Substitutions in a nanobody designed against Brachyspira flavodoxin

The target was flavodoxin from Brachyspira: MKNLIFILLSIIILSSCSNENNPDKIIKTDYIVSNIENSEIENNKTENINYTQSGSKILIAYFTWSDNTVVENPASIDVDAETSASVLSPGNAELIATWIQEETGGDLFSIKTQNKYSSDYDECLNQARKERDNNERPALTDKVNNIDDYDVIFLGFPNWWYTCPMAVFTFVESYDLSGKTIIPFCTHGTGGLSRTIRDLKKLLPDNCKVLDPIGVYRPEVKNSKSKVLDWVRKLDY

The starting nanobody, numbered sequentially along its chain, was: QLQLVESGGGLVQAGGSMRLSCAASRNVFFFVMGWHRQAPGKQRELVAKILLSRTDYADSVKGRFTISRDNTKNTVYLQMNSLKVEDTAVYYCAALRVADGEIYWGQGTQVTVSS

Here is the predicted structure of the unmutated complex.
């Protein structure tokens, strides 16, 4: 069943103009809705401003090797090999993030470093280990503009050397996350979650609510959509 | 699909209290849950809504009504205190799915406040 209605709006004068497909969601959720006062009153009023403008947003922040490297010849990458399968977009955490977005409506944010990692597996491993051993905080290229509007943050990352990539720690330390709900998701090899959650909790304010994470074994990520959606729906919020 | 079932309505004297319940058929944490009401001859209006931990109320009920939720029971409540005759209406539970804007409605429960 698709959208029952929708709704709406305005637009927007022109607003946007665009095209068509996406306007449904925007019109329904951003109807400033209210602009259209006639008819369908119940739908307009419910979908109108009161619902779409007063709610908290959900952030889905994630880190991938693929968004943080440069691949000179994508056609040469063996997408089936463990050492290169995730160097091309979409990376594993990105794929999971898009499924979380499908369920929650959250905003995606890719954590990107100013200095990229090598697209060579062994070189990336060495770079990651040095960052961890030196407790580095790689600088990021982008910031979330409106962190205070988010009550819930899904935070996704690969397990790198038994913990989070240091860039994820840069992200966490860049904002006042007091009082927010943090929901980690990790892609991993045989090491599972390792110390990722423990180390993340040490950096978070004491009043954050950290929910039970999901760990997804890297070779299984492409087939894990239903597992991820079930996890999102069953968390103890 | 999501089903919503209201309960708790009935007859109450002015000044009294009543609690409405809305049971959802699945987890609705990422939905905007709301109570709406429709009095005879009037348009349906939003009474209260809750998303995550944030709540909002119509001016006419502020201070008298409280929306809350119990996520372990997939249930949303409307506690109505200091009821007035003008609160008489059919009360509907609604859920807006944040991800795509779909709205689901319950069948409604009658609240009648007598003088």
């Amino acid at each position: 069943m698709k959208n029952l209605i929708f709704i709406l709006l305005s637009i927007i004068i022109l607003s946007s103009c665009s095209n068509e497909n996406n306007p449904d969601k925007i019109i329904k959720t951003d109807y400033i809705v209210s602009n259209i006062e006639n008819s369908e009153i119940e739908n307009n009023k419910t979908e109108n401003i009161n619902y779409t403008q007063s709610g908290s947003k959900i952030l889905i922040a994630y880190f991938t090797w693929s968004d943080n490297t440069v691949v000179e010849n994508p056609a040469s990458i063996d997408v089936d090999a463990e050492t290169s399968a995730s160097v091309l977009s979409p990376g594993n955490a990105e794929l999971i993030a898009t499924w979380i977005q499908e369920e929650t409506g959250g905003d995606l944010f890719s954590i990107k470093t100013q200095n990229k990692y090598s697209s060579d597996y062994d070189e990336c491993l060495n770079q990651a280990r040095k960052e961890r051993d030196n407790n580095e905080r790689p600088a990021l290229t982008d910031k979330v503009n409106n962190i205070d509007d988010y009550d819930v943050i899904f935070l996704g990352f690969p397990n790198w050397w038994y913990t989070c990539p240091m860039a994820v720690f840069t992200f966490v330390e860049s904002y006042d996350l007091s009082g927010k709900t943090i929901i980690p998701f990790c892609t991993h090899g045989t090491g599972g979650l390792s110390r990722t959650i423990r180390d993340l909790k040490k950096l978070l304010p004491d009043n954050c609510k950290v929910l039970d994470p999901i760990g997804v074994y890297r070779p299984e990520v492409k087939n894990s959509k239903s597992k991820v959606l079930d996890w999102v729906r069953k968390l103890d919020y | 699909q999501l089903q919503l079932v209201e309960s708790g309505g009935g007859l109450v004297q002015a000044g009294g209290s009543m609690r409405l319940s809305c049971a959802a058929s699945r987890n609705v944490f990422f939905f905007v849950m709301g109570w709406h009401r429709q009095a005879p001859g009037k348009q349906r209006e939003l009474v209260a809504k809750i998303l995550l931990s944030r709540t909002d109320y119509a001016d006419s009920v502020k201070g008298r009504f409280t929306i809350s939720r119990d996520n372990t029971k997939n249930t949303v409540y409307l506690q109505m205190n200091s009821l007035k005759v003008e609160d008489t209406a059919v009360y509907y539970c609604a859920a807006l799915r944040v991800a795509d804007g779909e709205i689901y409605w319950g069948q409604g429960t009658q609240v009648t406040v007598s003088s």

All structures and effects on binding described here were predicted by computer, and none was measured in a laboratory.

The first trial made L96→Y in the binder's CDR3, where leucine rested against target Y51. In silico, the substitution sharply lowered affinity relative to the starting design, which remained the template, meaning the best design so far. The variant could not be placed reliably on the target. A tyrosine ring may have been too bulky for the space beside Y51.

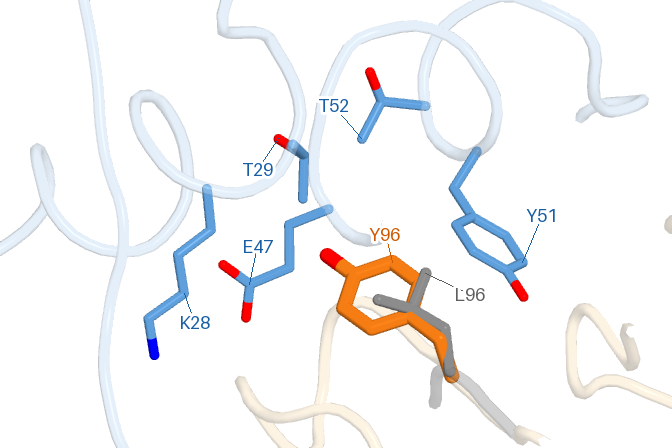
L96→Y laid onto the earlier pose, with the old side chain gray, the new one orange, and target K28, T29, E47, Y51 and T52 blue. The close-ups each come from a single predicted structure, whose polar contacts are dashed; the discussion ignores those that don't recur across predictions.

Trial 2 made E102→M in CDR3, replacing a glutamate that had no stable contact with the target. The change was predicted to be about neutral for binding and was not kept. Methionine found no partner either. The pose shifted, bringing binder L52 against target K57 and letting binder R54 hydrogen-bond to the backbone of target D148, but added contacts did not amount to a better design.

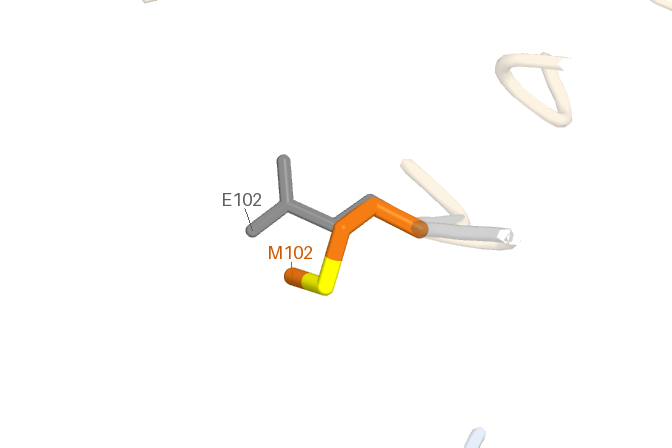
E102→M, with the old binder laid onto the new pose and no target residue near enough to draw.

Trial 3 made L52→D in CDR2, where leucine lay against target V152. Compared with the template, the variant's predicted binding was judged far worse. No dependable pose emerged. Aspartate is costly to strip of water, and a nonpolar neighbor such as valine probably offered nothing in return.

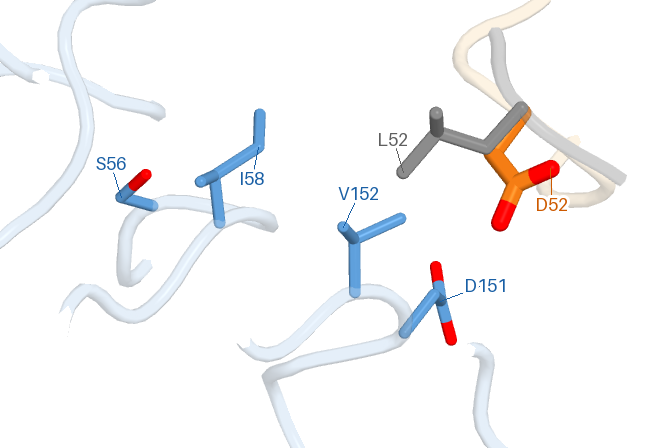
L52→D with target S56, I58, D151 and V152.

Trial 4 made R26→Y in CDR1. The arginine formed a salt bridge with target E103 but also sat near the like charge of target R233. In the model, tyrosine rendered the binder less sticky toward the target and left its position uncertain. Losing the salt bridge apparently cost more than any relief from repulsion gave back.

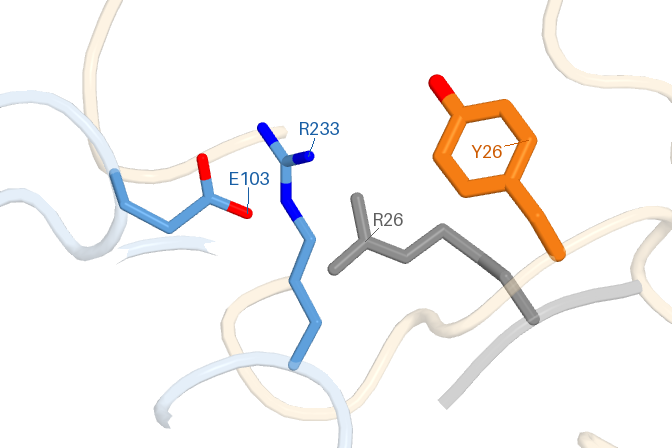
R26→Y with target E103 and R233.

Trial 5 combined S53→R + L96→Y. The CDR2 serine only grazed target D151, while the leucine leaned on target Y51. The pair was evaluated for its effect on binding, and the computed call was unfavorable. There was no trustworthy pose to inspect. L96→Y had already done harm alone and was the likelier cause, while the arginine's own effect stayed unclear.

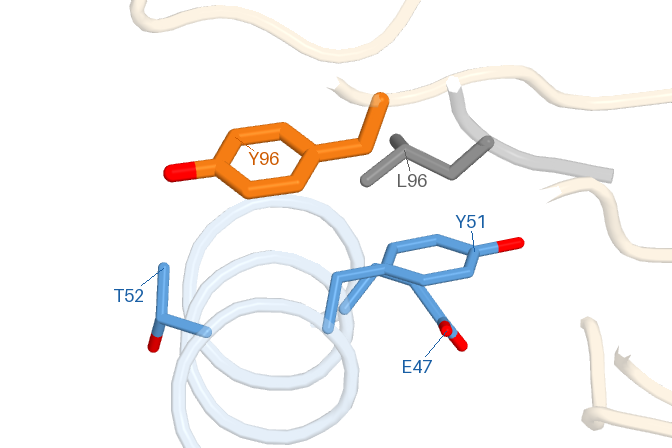
L96→Y from trial 5, with target E47, Y51 and T52.

Trial 6 combined L52→F + L96→Y, exchanging the leucines that touched target V152 and Y51, respectively, for aromatic residues. Carrying both, the binder was predicted to bind worse than the template, and its placement was unresolved. Because this pair also contained the tyrosine at 96, it said little about phenylalanine at 52.

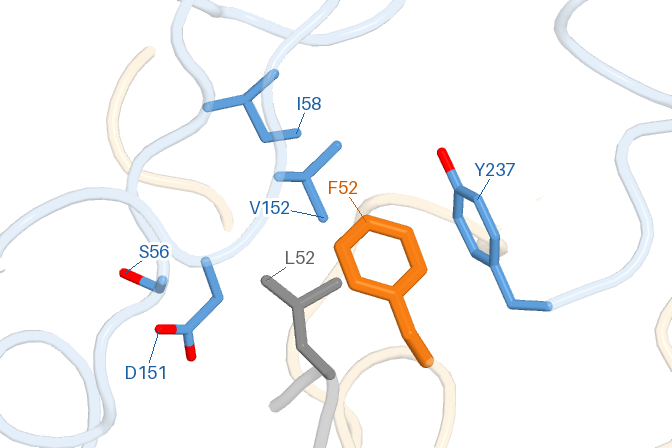
L52→F from trial 6, with target S56, I58, D151, V152 and Y237.

Trial 7 made A94→W at the base of CDR3, where alanine lightly brushed target Y51. In silico, affinity fell steeply, and no clear binding arrangement remained. A light contact need not mean spare room, and the large indole ring probably crowded Y51 or the binder's own neighboring residues.

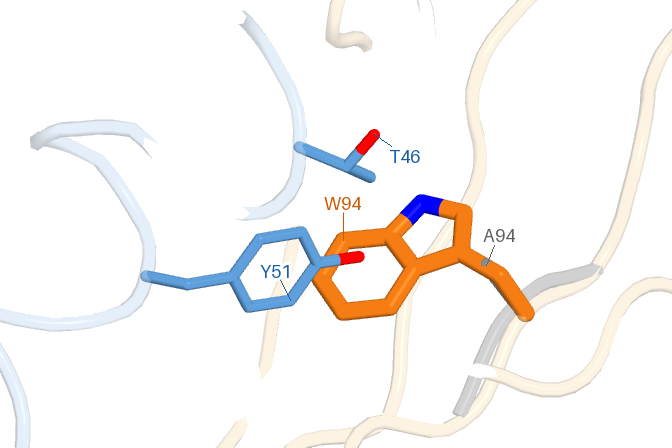
A94→W laid onto the earlier pose, with target T46 and Y51.

Trial 8 made F30→T in CDR1. The phenylalanine nestled among target I58, T104, F154, V232 and Y237. The change hurt predicted binding badly, leaving no credible pose. Small, partly polar threonine presumably could not fill this largely hydrophobic pocket, which suggested that the ring served as an anchor.

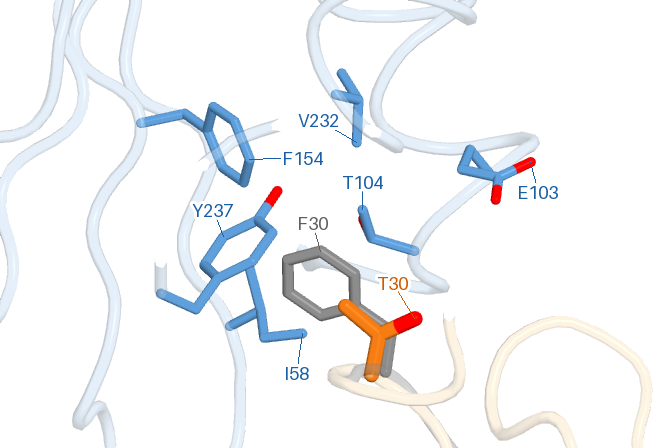
F30→T laid onto the earlier pose, with target I58, E103, T104, F154, V232 and Y237.

Trial 9 made M33→V in CDR1, at a position with no lasting target contact. Set against the template, the variant's modelled binding was judged better, and it became the new template. Valine made no lasting contact either, so direct interactions did not explain the gain. The pose did shift, perhaps because the shorter, branched side chain altered how CDR1 was supported.

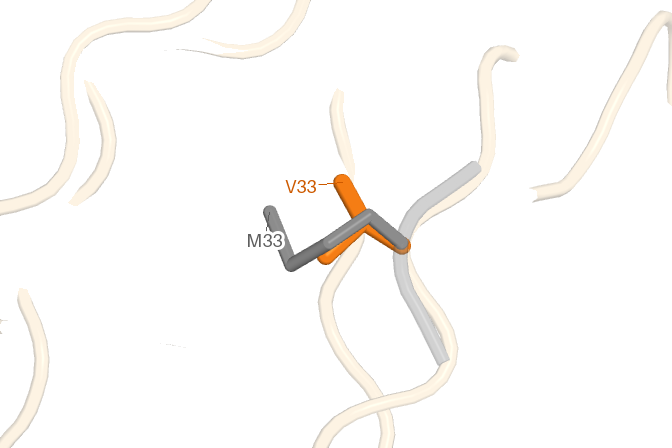
M33→V, with the old binder laid onto the new pose and no target residue near enough to draw.

Trial 10 added L52→F + R97→K to this template. Binder L52 now touched target K57, I58, D151 and V152, while R97 in CDR3 formed a salt bridge with target E103 and a hydrogen bond to the backbone of target E102. The pair rendered the binder far less sticky in the model and was dropped. No reliable pose was found. Lysine keeps the charge but lacks arginine's reach and spread of hydrogen-bond donors, which may have mattered, although this trial could not separate the substitutions.

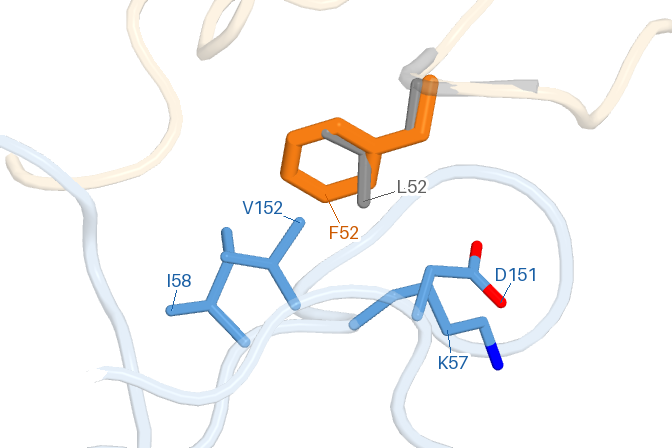
L52→F from trial 10 laid onto the earlier pose, with target K57, I58, D151 and V152.

Trial 11 made I103→F in CDR3, where isoleucine did not consistently touch the target. Its effect on binding was evaluated, and the prediction was unfavorable. The ring reached target N48 and Y51, and the pose moved. These new contacts did not explain the loss, though accommodating the ring may have compromised the fit elsewhere.

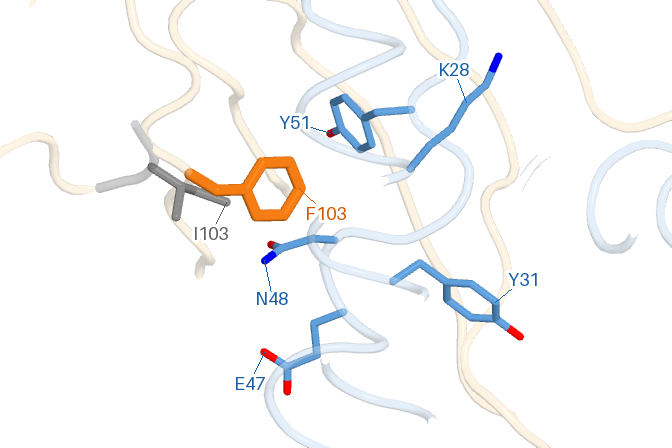
I103→F with target K28, Y31, E47, N48 and Y51.

Trial 12 made N27→Y in CDR1, where asparagine made only glancing contact with target R233 and L235. Carrying tyrosine, the binder was expected to bind far worse than the template. It could not be positioned with confidence. The ring may have been too large here, or asparagine may have helped hold the loop's shape.

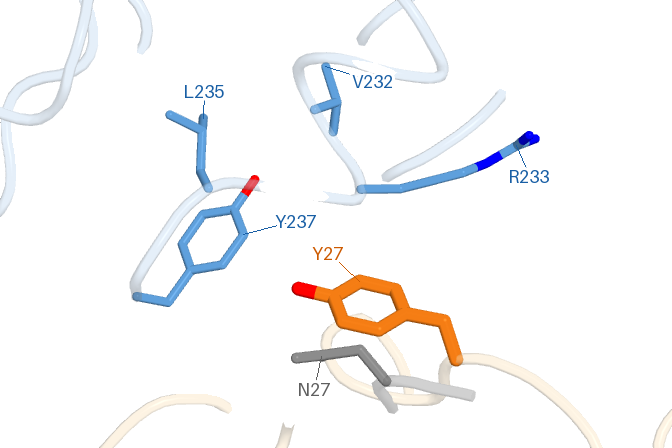
N27→Y with target V232, R233, L235 and Y237.

Trial 13 made R26→F, replacing the arginine that still paired with target E103 near target R233. In silico, this greatly lowered affinity and gave no settled pose. As with tyrosine, an uncharged ring could not supply the salt bridge, strengthening the inference that positive charge mattered here.

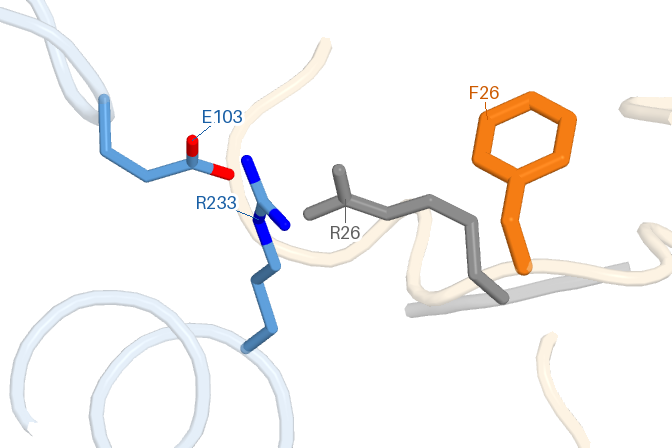
R26→F laid onto the earlier pose, with target E103 and R233.

Trial 14 made L96→D. In the current template, this leucine no longer held a steady target contact. The change was computed to hurt binding severely, and the pose became uncertain. Lost contacts could not account for that. Since both tyrosine and aspartate fared poorly, a medium-sized nonpolar residue may have been needed to support CDR3 near the interface.

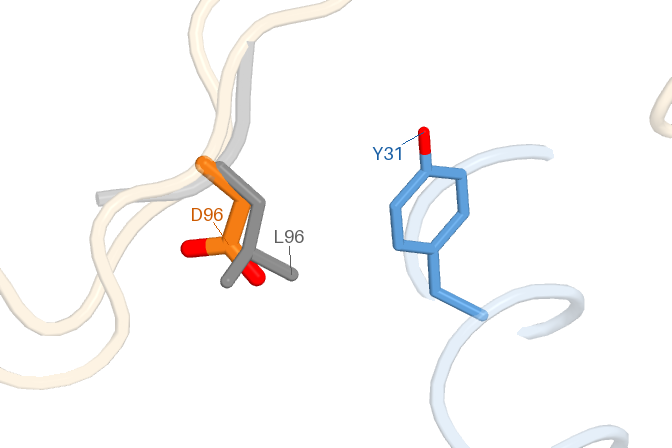
L96→D laid onto the earlier pose, with target Y31.

Trial 15 combined L51→Q + S53→R in CDR2, where leucine just reached target S54 and serine skimmed target D151. Compared with the template, the variant's predicted binding was judged better, and both substitutions were carried forward. In a shifted pose, binder Q51 hydrogen-bonded to the backbone of target G55 and lay against target K57, while binder R53 hydrogen-bonded to target T181. Longer polar side chains seemed to suit this polar surface, but neither substitution was tested alone, so the credit belonged to the pair.

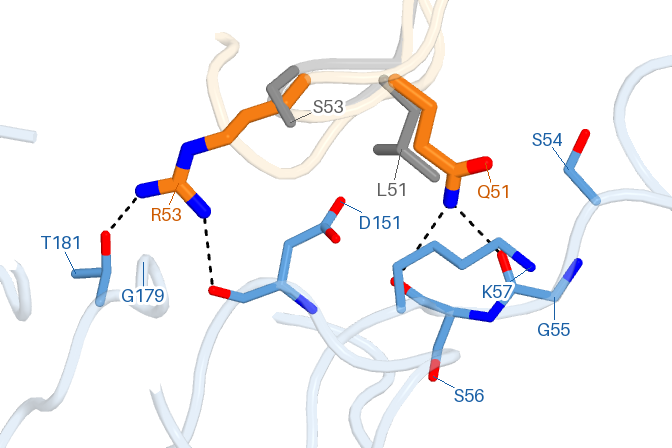
L51→Q + S53→R, with the old binder laid onto the new pose and target S54, G55, S56, K57, D151, G179 and T181 drawn.

Trial 16 made L52→F alone, where leucine sat against target K57, I58, D151 and V152. In the model, it rendered the binder stickier toward the target, and the variant became the template. Phenylalanine kept the same partners, but the pose shifted. Binder R26 and N27 settled against target R233, and N27 gained a hydrogen bond to its backbone. Meanwhile, binder F30 lost contact with target Y237, and binder R54 lost a hydrogen bond to the backbone of target D149. The larger nonpolar side chain probably filled the patch better, consistent with aspartate's poor showing. The earlier losses involving L52→F may thus have come from its companion substitutions, although the template had also changed.

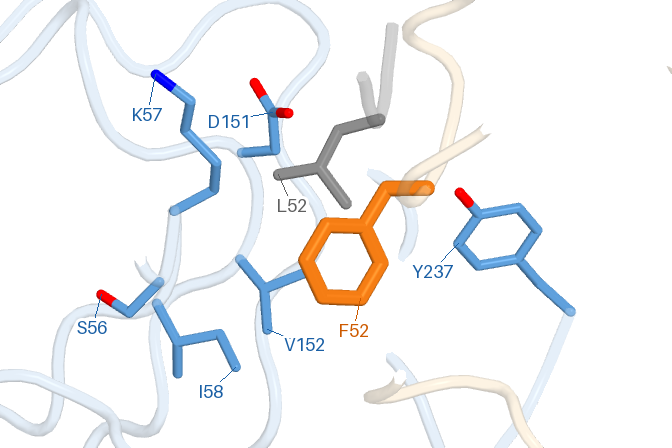
L52→F from trial 16, with target S56, K57, I58, D151, V152 and Y237.

The best design overall carried M33→V + L51→Q + L52→F + S53→R. It was predicted to bind far better than the starting nanobody, with a confidently modelled interface. Its sequence was: QLQLVESGGGLVQAGGSMRLSCAASRNVFFFVVGWHRQAPGKQRELVAKIQFRRTDYADSVKGRFTISRDNTKNTVYLQMNSLKVEDTAVYYCAALRVADGEIYWGQGTQVTVSS

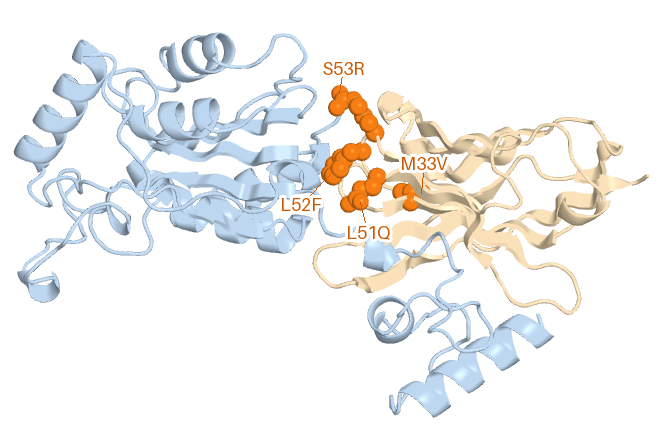
The whole final complex, with the target pale blue, the binder pale orange and the side chains that differ from the start as orange spheres.

Taken together, the predictions favored hydrophobic anchors bordered by polar contacts. Binder F30 supplied a large aromatic ring to the pocket around target I58, F154 and V232, and binder F52 placed another against target I58 and V152. Arginines at binder positions 26 and 97 paired with target E103, with the clearer evidence for R26. In CDR2, glutamine at 51 and arginine at 53 were favored together, offering hydrogen bonds to the backbone of target G55 and S56 and to target T181. Valine was preferred to methionine at binder position 33 despite making no steady contact.

Target Y51 was surrounded in the final model by binder residues including V32, L46, A94, L96 and I103, and the predictions favored keeping the last three small or aliphatic. They argued against aromatic rings at binder positions 26, 27, 94, 96 and 103, against aspartate at 52 or 96, and against trading the ring at 30 for a small polar side chain.